The target is a DUF309 domain-containing protein from the bacterial family Arcobacteraceae. The site considered here is a largely helical surface where a hydrophobic patch lies among acidic and basic side chains.

Target sequence: MDINLQLEEIILLLDQNKFVESHDIFEELWRKYKNNESTRKESFILKAFVNGSVSIELYKMQRFEHCSNVWNTYKKYEYLIDEIDSLNKKNYQKIKEIIYEKREKTIK

Starting design, a 71-residue minibinder: QRPLTPAEKARARRELVALARYLRARGIREMSSFRAYRLLEAPRGQETATAAYRYLNEEDESFREIMELVR

Here is the predicted structure of the unmutated complex.
Amino acid sequence: MDINLQLEEIILLLDQNKFVESHDIFEELWRKYKNNESTRKESFILKAFVNGSVSIELYKMQRFEHCSNVWNTYKKYEYLIDEIDSLNKKNYQKIKEIIYEKREKTIK
Amino acid sequence: QRPLTPAEKARARRELVALARYLRARGIREMSSFRAYRLLEAPRGQETATAAYRYLNEEDESFREIMELVR
């Protein structure tokens, strides 16, 4: 399965504020990547996105402690986006921008 | 954040097994870790639902076991 197509689908979902749906796809990709040595480092970026997307949903649900916990996980691995050598890097950077945009709009 | 204790893991697993069997009985054959959180939060509370989410995310073996029950 081409991960770029999945990432582009996720970008559309995030633009539509469908954070649960985007979480589900990130989780599927994360679990595939974490089980292969050649993609394991990149899987931590996907793990960050799993947690980043639901942090916004948890905030809307007023589950602030869980929101903070998952956001801390996002921030823990976010730095890998700039370090990764991957054909997916452009999409990761765009997803990061959208997550911050949506989070700012939600928390504001 | 501290690791889940063995008791917390055992409770999380029991709740997730029950949820998986409930979903399968209703013809639902897939679940994500966050959807499990949402389904458990109302009947079991935030602490139990959070532990279930963490249980599914911390070990692949745990996630795989539960998803096979849903499938």
């Amino acid at each position: 399965m081409d991960i770029n197509l999945q990432l582009e689908e996720i970008i559309l979902l995030l633009d539509q504020n469908k954070f649960v749906e985007s979480h589900d796809i990130f989780e599927e990709l994360w679990r595939k990547y974490k089980n292969n040595e050649s993609t394991r480092k990149e899987s931590f970026i996907l793990k960050a996105f799993v947690n980043g997307s639901v942090s916004i949903e948890l905030y809307k649900m007023q589950r602030f402690e869980h929101c903070s916990n998952v956001w801390n996980t996002y921030k823990k691995y976010e730095y890998l986006i700039d370090e990764i050598d991957s054909l997916n890097k452009k999409n990761y950077q765009k997803i990061k921008e959208i997550i911050y945009e949506k989070r700012e709009k939600t928390i504001k | 954040q501290r690791p889940l204790t063995p008791a917390e893991k055992a409770r999380a697993r029991r709740e997730l097994v029950a949820l998986a069997r409930y979903l399968r009985a209703r013809g639902i054959r897939e679940m994500s870790s966050f959807r499990a959180y949402r389904l458990l939060e109302a009947p079991r509370g935030q602490e139990t639902a959070t532990a279930a989410y963490r249980y599914l995310n911390e070990e692949d073996e745990s996630f795989r076991e539960i998803m096979e029950l849903v499938r």

All structures and binding effects described here come from computation, and none has been measured.

At the start, the binder's second helix places Phe34 against target Val20, His23, Val54, Glu57 and Leu58, while binder Ser32, Ser33 and Arg35 engage target Asp24 and Glu27. The third helix passes target His66, and the following loop approaches target Arg31 and Lys34. Each mutant is compared with the working design, the best one so far.

## Mutant 1: R44L

R44L leaves the modelled interaction about as strong as before. This binder loop position makes no steady target contact as arginine or leucine, which may explain the tolerance. Binder Tyr53 loses its hydrogen bond to target Asn51 at no evident cost.

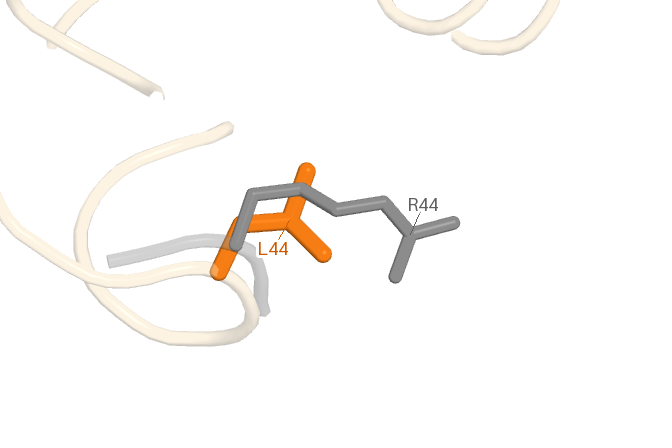
R44L, with no target residue near enough to draw; in the close-ups, the old side chain is gray, the new one orange and target residues blue. The close-ups each come from a single predicted structure, whose polar contacts are dashed; the description keeps to bonds found in a majority of the models.

## Mutant 2: Q1S

With Q1S, predicted binding is essentially unchanged. The binder's first residue only grazes target Asn69, whether glutamine or serine, so shortening it appears to give up little.

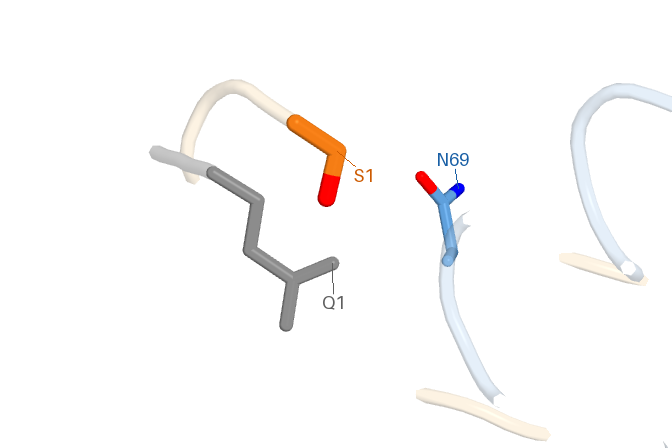
Q1S beside target Asn69.

## Mutant 3: S33Y

S33Y makes the modelled interaction much weaker. Binder Ser33, in the second helix, hydrogen-bonds to target Glu27 through both side chain and backbone. With tyrosine, no reliable binding arrangement emerges. The bulky ring probably cannot fit where the helix comes so close to the target.

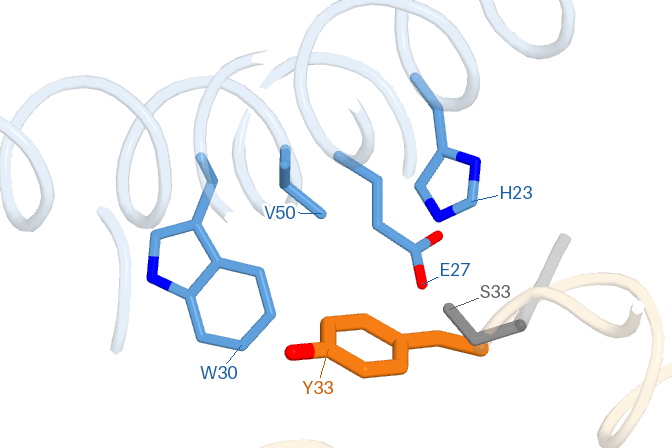
S33Y with target His23, Glu27, Trp30 and Val50.

## Mutant 4: F34L

The modelled interaction weakens sharply with F34L. Binder Phe34 spans the patch around target Val20, Val54 and Leu58, and the leucine mutant cannot be placed with confidence. Hydrophobicity alone seems insufficient here: the patch likely needs the reach and flat shape of the phenyl ring.

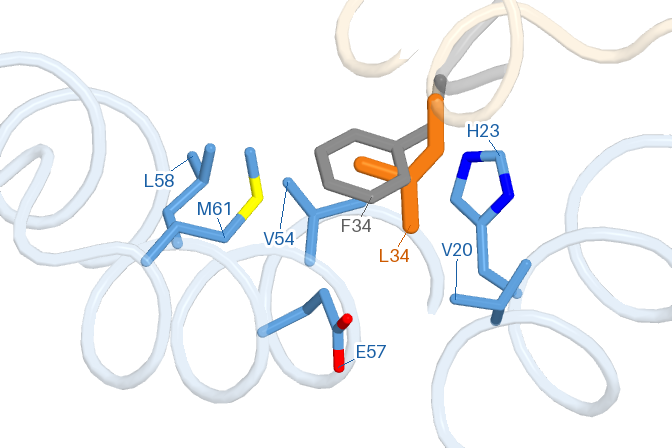
F34L among target Val20, His23, Val54, Glu57, Leu58 and Met61.

## Mutant 5: Y55F

Y55F strengthens the modelled interaction and joins the working design. Neither ring at this position in the binder's third helix holds a steady target contact. Hydrogen bonds from binder Asn57 to target Arg31 and from binder Asp60 to target Asn35 actually disappear, so the contacts do not explain the gain.

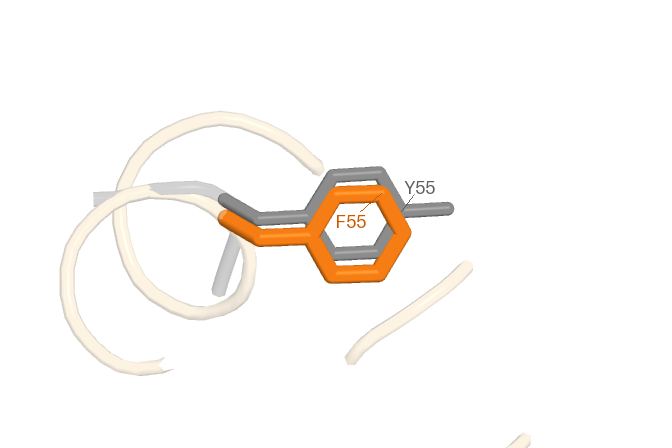
Y55F, with no target residue near enough to draw.

## Mutant 6: A12L, S33N and E65D

Together, A12L, S33N and E65D make the modelled interaction much stronger, and all three are carried forward. Binder position 12, in the first helix, stays out of contact. Binder Asn33 gives up serine's hydrogen bond to target His23 but keeps the bonding to Glu27 and now also rests against it. In the fourth helix, binder Asp65 forms salt bridges with target Arg31 and Lys34, where glutamate had no lasting partner.

The binder also shifts: its Tyr53 exchanges a hydrogen bond to target Asn51 for one to His23 and meets Val70, while its Asn57 gains a backbone hydrogen bond with target Lys47. Better charge pairing and a better fit are plausible causes, but no single mutation can be credited.

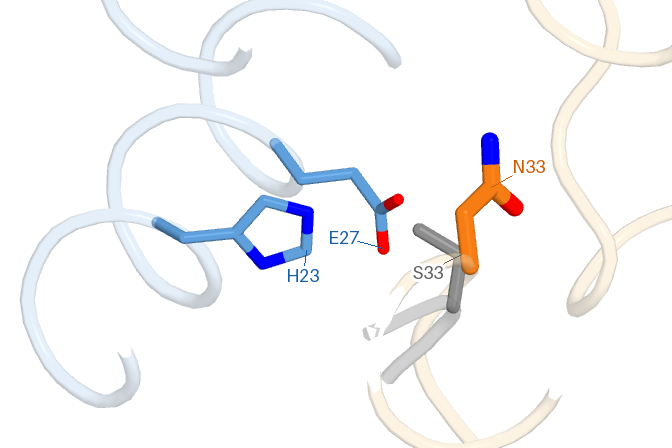
S33N with target His23 and Glu27.

## Mutant 7: E61P

Under E61P, the modelled interaction becomes far weaker. Binder Glu61, in the loop before the fourth helix, only brushes target Trp30, and proline loses that touch. Neighbouring binder Asp60 also loses its hold on Trp30 and its backbone hydrogen bond with target Lys34, despite gaining a salt bridge to that lysine. Proline restricts the backbone and may bend the loop out of position.

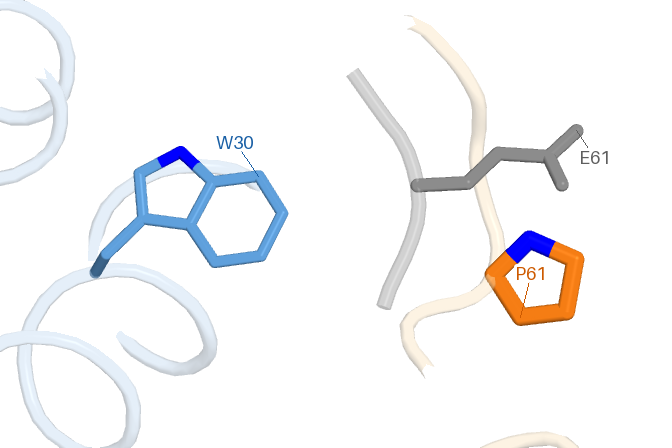
E61P beside target Trp30.

## Mutant 8: Q1I

Q1I makes no appreciable difference to the modelled interaction. Binder Gln1 now hydrogen-bonds to target Asn69, a bond isoleucine cannot make. At a probably mobile chain end, it seems worth little.

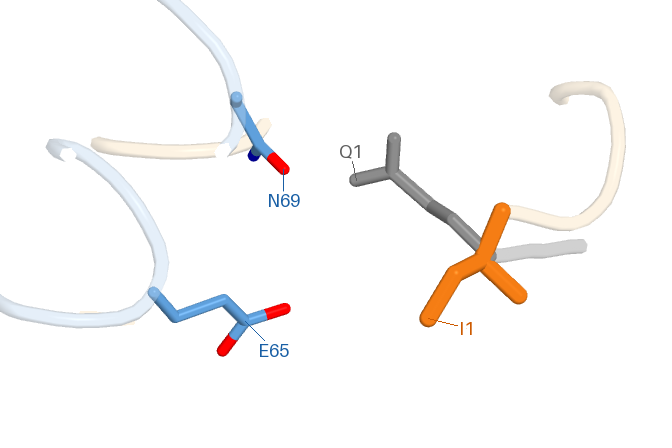
Q1I near target Glu65 and Asn69.

## Mutant 9: S32Q, Y53S and N57Q

Combining S32Q, Y53S and N57Q greatly weakens the modelled interaction. In the working design, binder Ser32 hydrogen-bonds to target Asp24, binder Tyr53 engages target His23, His66 and Val70, and binder Asn57 bonds with target Lys47 and Asn51. The mutant has no dependable docked position. Removing a ring and lengthening two polar side chains could each spoil the fit.

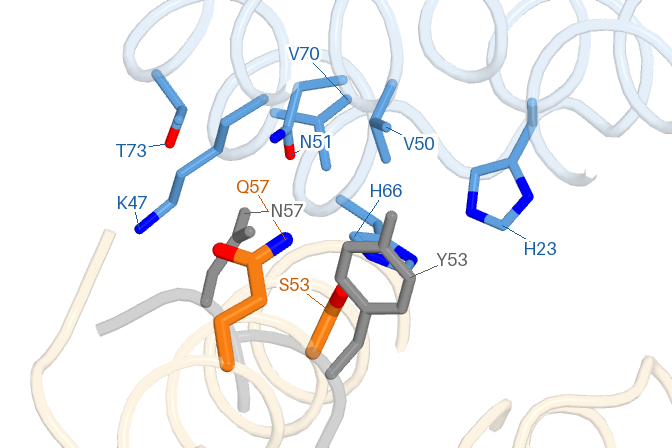
Y53S and N57Q laid onto the earlier design's pose, with target residues including His23, Lys47, Asn51, His66 and Val70.

## Mutant 10: L39E, Y53F and E61I

The modelled interaction holds level with L39E, Y53F and E61I, so the working design stays as it is. Binder position 39 remains out of contact, and binder Ile61 skims target Trp30 as glutamate did. Binder Phe53 still lies against target His66 and Val70 but lacks the hydroxyl to bond with His23. The ring may do much of the work there, though opposing effects could be cancelling.

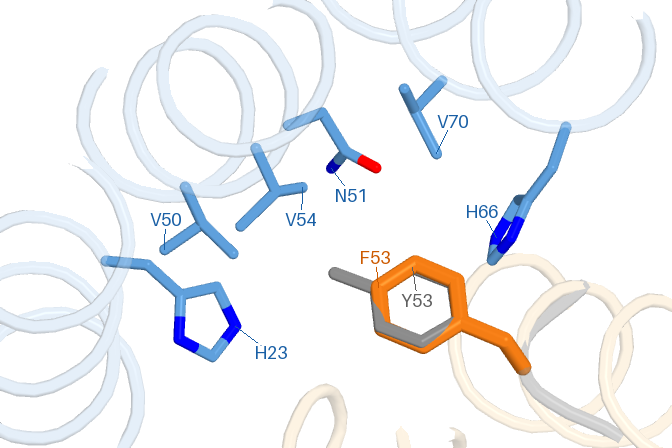
Y53F with target residues including His23, His66 and Val70.

## Mutant 11: R64W

Predicted binding scarcely moves with R64W, and the mutation is not kept. Binder Arg64, in the fourth helix, forms salt bridges with target Glu27 and Glu28 but sits near the positive target Arg31. Tryptophan retains only the packing against Arg31. Relief from repulsion may offset the lost attraction.

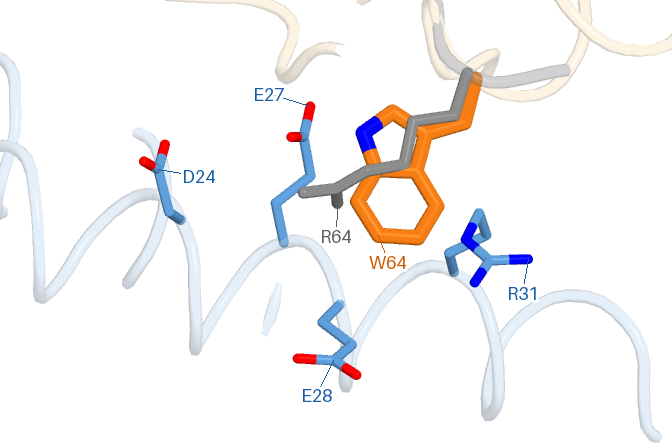
R64W with target Asp24, Glu27, Glu28 and Arg31.

## Mutant 12: Q1M, F34Y and N57T

A weaker modelled interaction follows from Q1M, F34Y and N57T. Binder Met1 loses the hydrogen bond to target Asn69. Binder Tyr34 keeps target Val20, His23 and Val54 but loses Glu57 and Leu58. Binder Thr57 retains the backbone bond with target Lys47 and trades the Asn51 hydrogen bond for contact with Thr73. Given the earlier tolerance at position 1, the added hydroxyl at 34 or the shorter reach of threonine is the likelier cause.

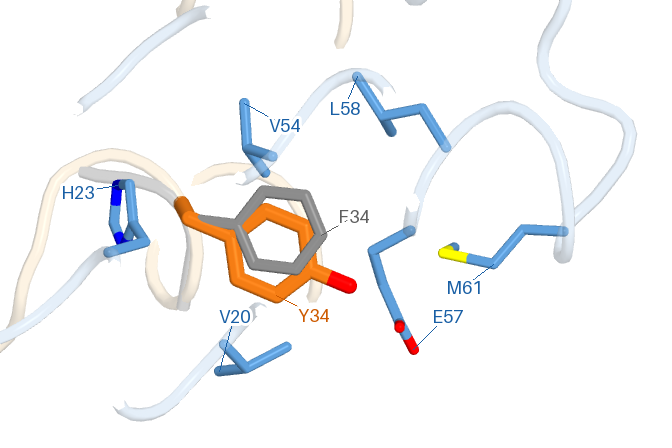
F34Y among target Val20, His23, Val54, Glu57, Leu58 and Met61.

## Mutant 13: D60F

D60F weakens the modelled interaction. From its loop, binder Asp60 hydrogen-bonds to target Trp30, makes a backbone bond with Lys34, and forms salt bridges with Arg40 and Lys47. Phenylalanine instead lies against target Trp30, Phe44 and Lys47. In these basic surroundings, the new packing apparently cannot repay the loss of a negative charge.

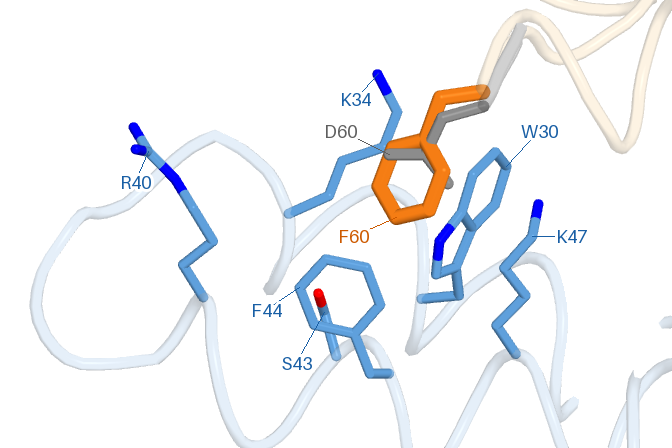
D60F with target residues including Trp30, Lys34, Arg40, Phe44 and Lys47.

## Mutant 14: Q46D, Y53L and N57H

With Q46D, Y53L and N57H, the modelled interaction is far weaker, and no convincing complex forms. All three lie in the binder's third helix, where Gln46 rested on target Arg63, Tyr53 on target His66 and Val70, and Asn57 bonded with target Lys47 and Asn51. As in mutant 9, the ring at 53 and the asparagine at 57 go together, so their contributions cannot be separated.

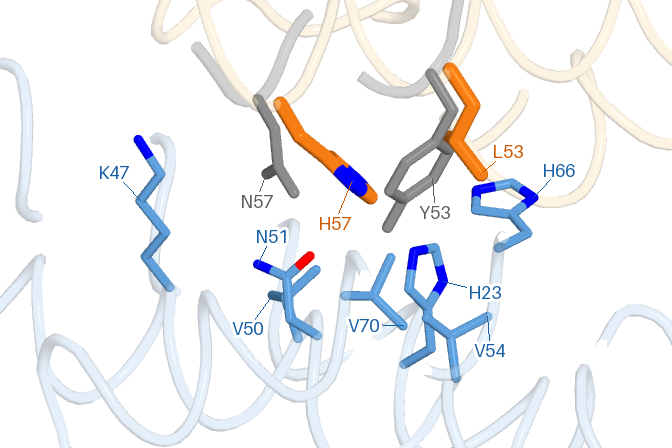
N57H and Y53L with target residues including His23, Lys47, Asn51, His66 and Val70.

## Mutant 15: E61I

On its own, E61I makes the modelled interaction stronger and enters the working design. Binder Ile61 lightly touches target Lys34 as well as Trp30, too little to explain the gain clearly. Isoleucine may support a loop shape that proline disrupts. The same mutation brought no net gain in mutant 10, suggesting that L39E, Y53F or both carried a cost.

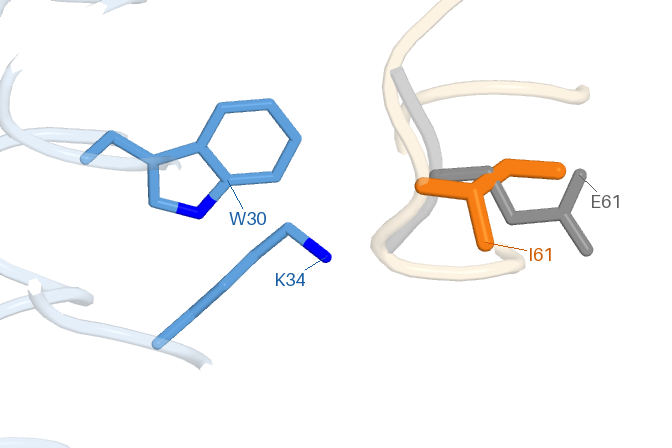
E61I beside target Trp30 and Lys34.

## Mutant 16: S32N

The modelled interaction gets weaker with S32N. Binder Asn32, just before the second helix, preserves serine's hydrogen bond to target Asp24 and adds contact with Glu27. However, hydrogen bonds vanish between binder Asn33 and target Glu27, binder Tyr53 and target His23, and binder Ser62 and target Arg31. The larger side chain may nudge the binder out of alignment.

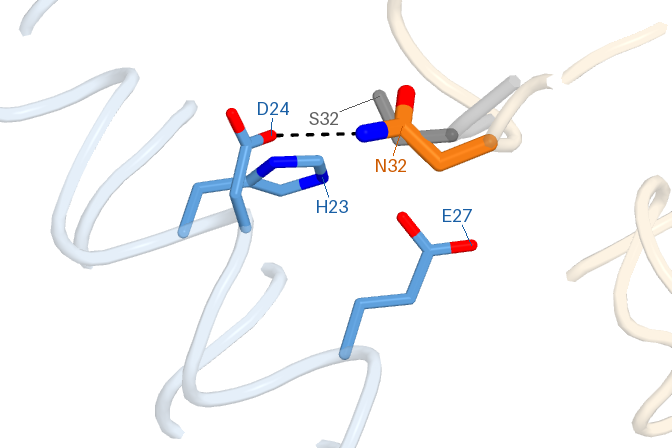
S32N with target His23, Asp24 and Glu27.

## Mutant 17: F34E, R38I and D60Y

F34E, R38I and D60Y leave the modelled interaction much weaker. Binder Phe34 had covered the hydrophobic patch, binder Arg38 had rested on target Met61, and binder Asp60 had paired with target Lys47. The binder shifts, and none of the replacements keeps a steady contact. Putting a charge at 34 while removing one at 60 plausibly mismatches both surfaces.

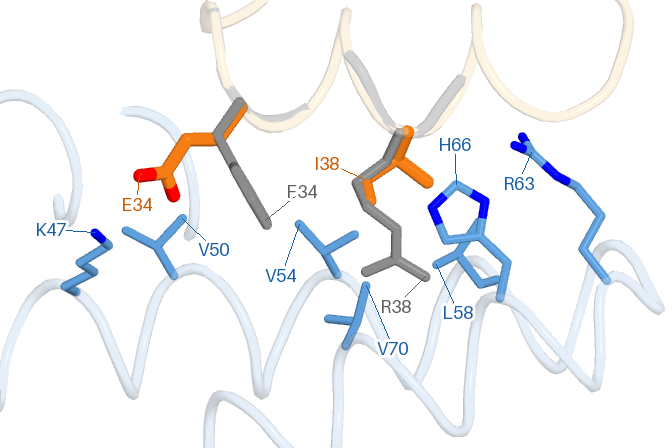
F34E and R38I, with the old binder laid onto the new pose and target residues including Val50, Val54, Leu58 and His66.

## What the target wants

The best design overall is mutant 15, carrying A12L, S33N, Y55F, E61I and E65D. Its modelled interaction is much stronger than the starting design's, and its interface is predicted with confidence.

Final design: QRPLTPAEKARLRRELVALARYLRARGIREMSNFRAYRLLEAPRGQETATAAYRFLNEEDISFRDIMELVR

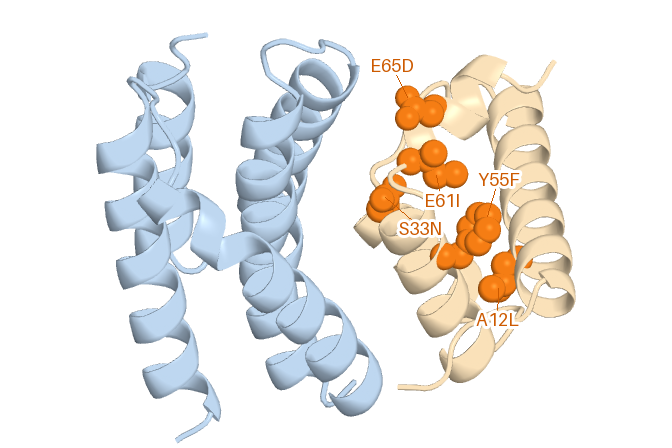
The final complex, with the target pale blue, the binder pale orange and side chains that differ from the start as orange spheres.

The predictions favor phenylalanine at binder position 34, covering target Val20, Val54, Leu58 and Met61. Beside it, they favor compact polar binder residues: Ser32 facing target Asp24 and Asn33 facing target Glu27. An aromatic ring at binder position 53 appears to suit target His66 and Val70, with binder Asn57 reaching target Lys47 and Asn51, although both were changed only in combinations.

The target's basic region around Arg31, Lys34 and Lys47 is predicted to suit aspartate at binder position 60, and probably at 65. Binder Phe55 and Ile61 are also favored despite little or no direct contact, while positions 1, 44 and 64 tolerate the replacements tried singly. The predictions argue against enlarging binder Ser32, placing a bulky ring at 33, replacing Phe34, exchanging Asp60 for an aromatic residue, or putting proline at 61.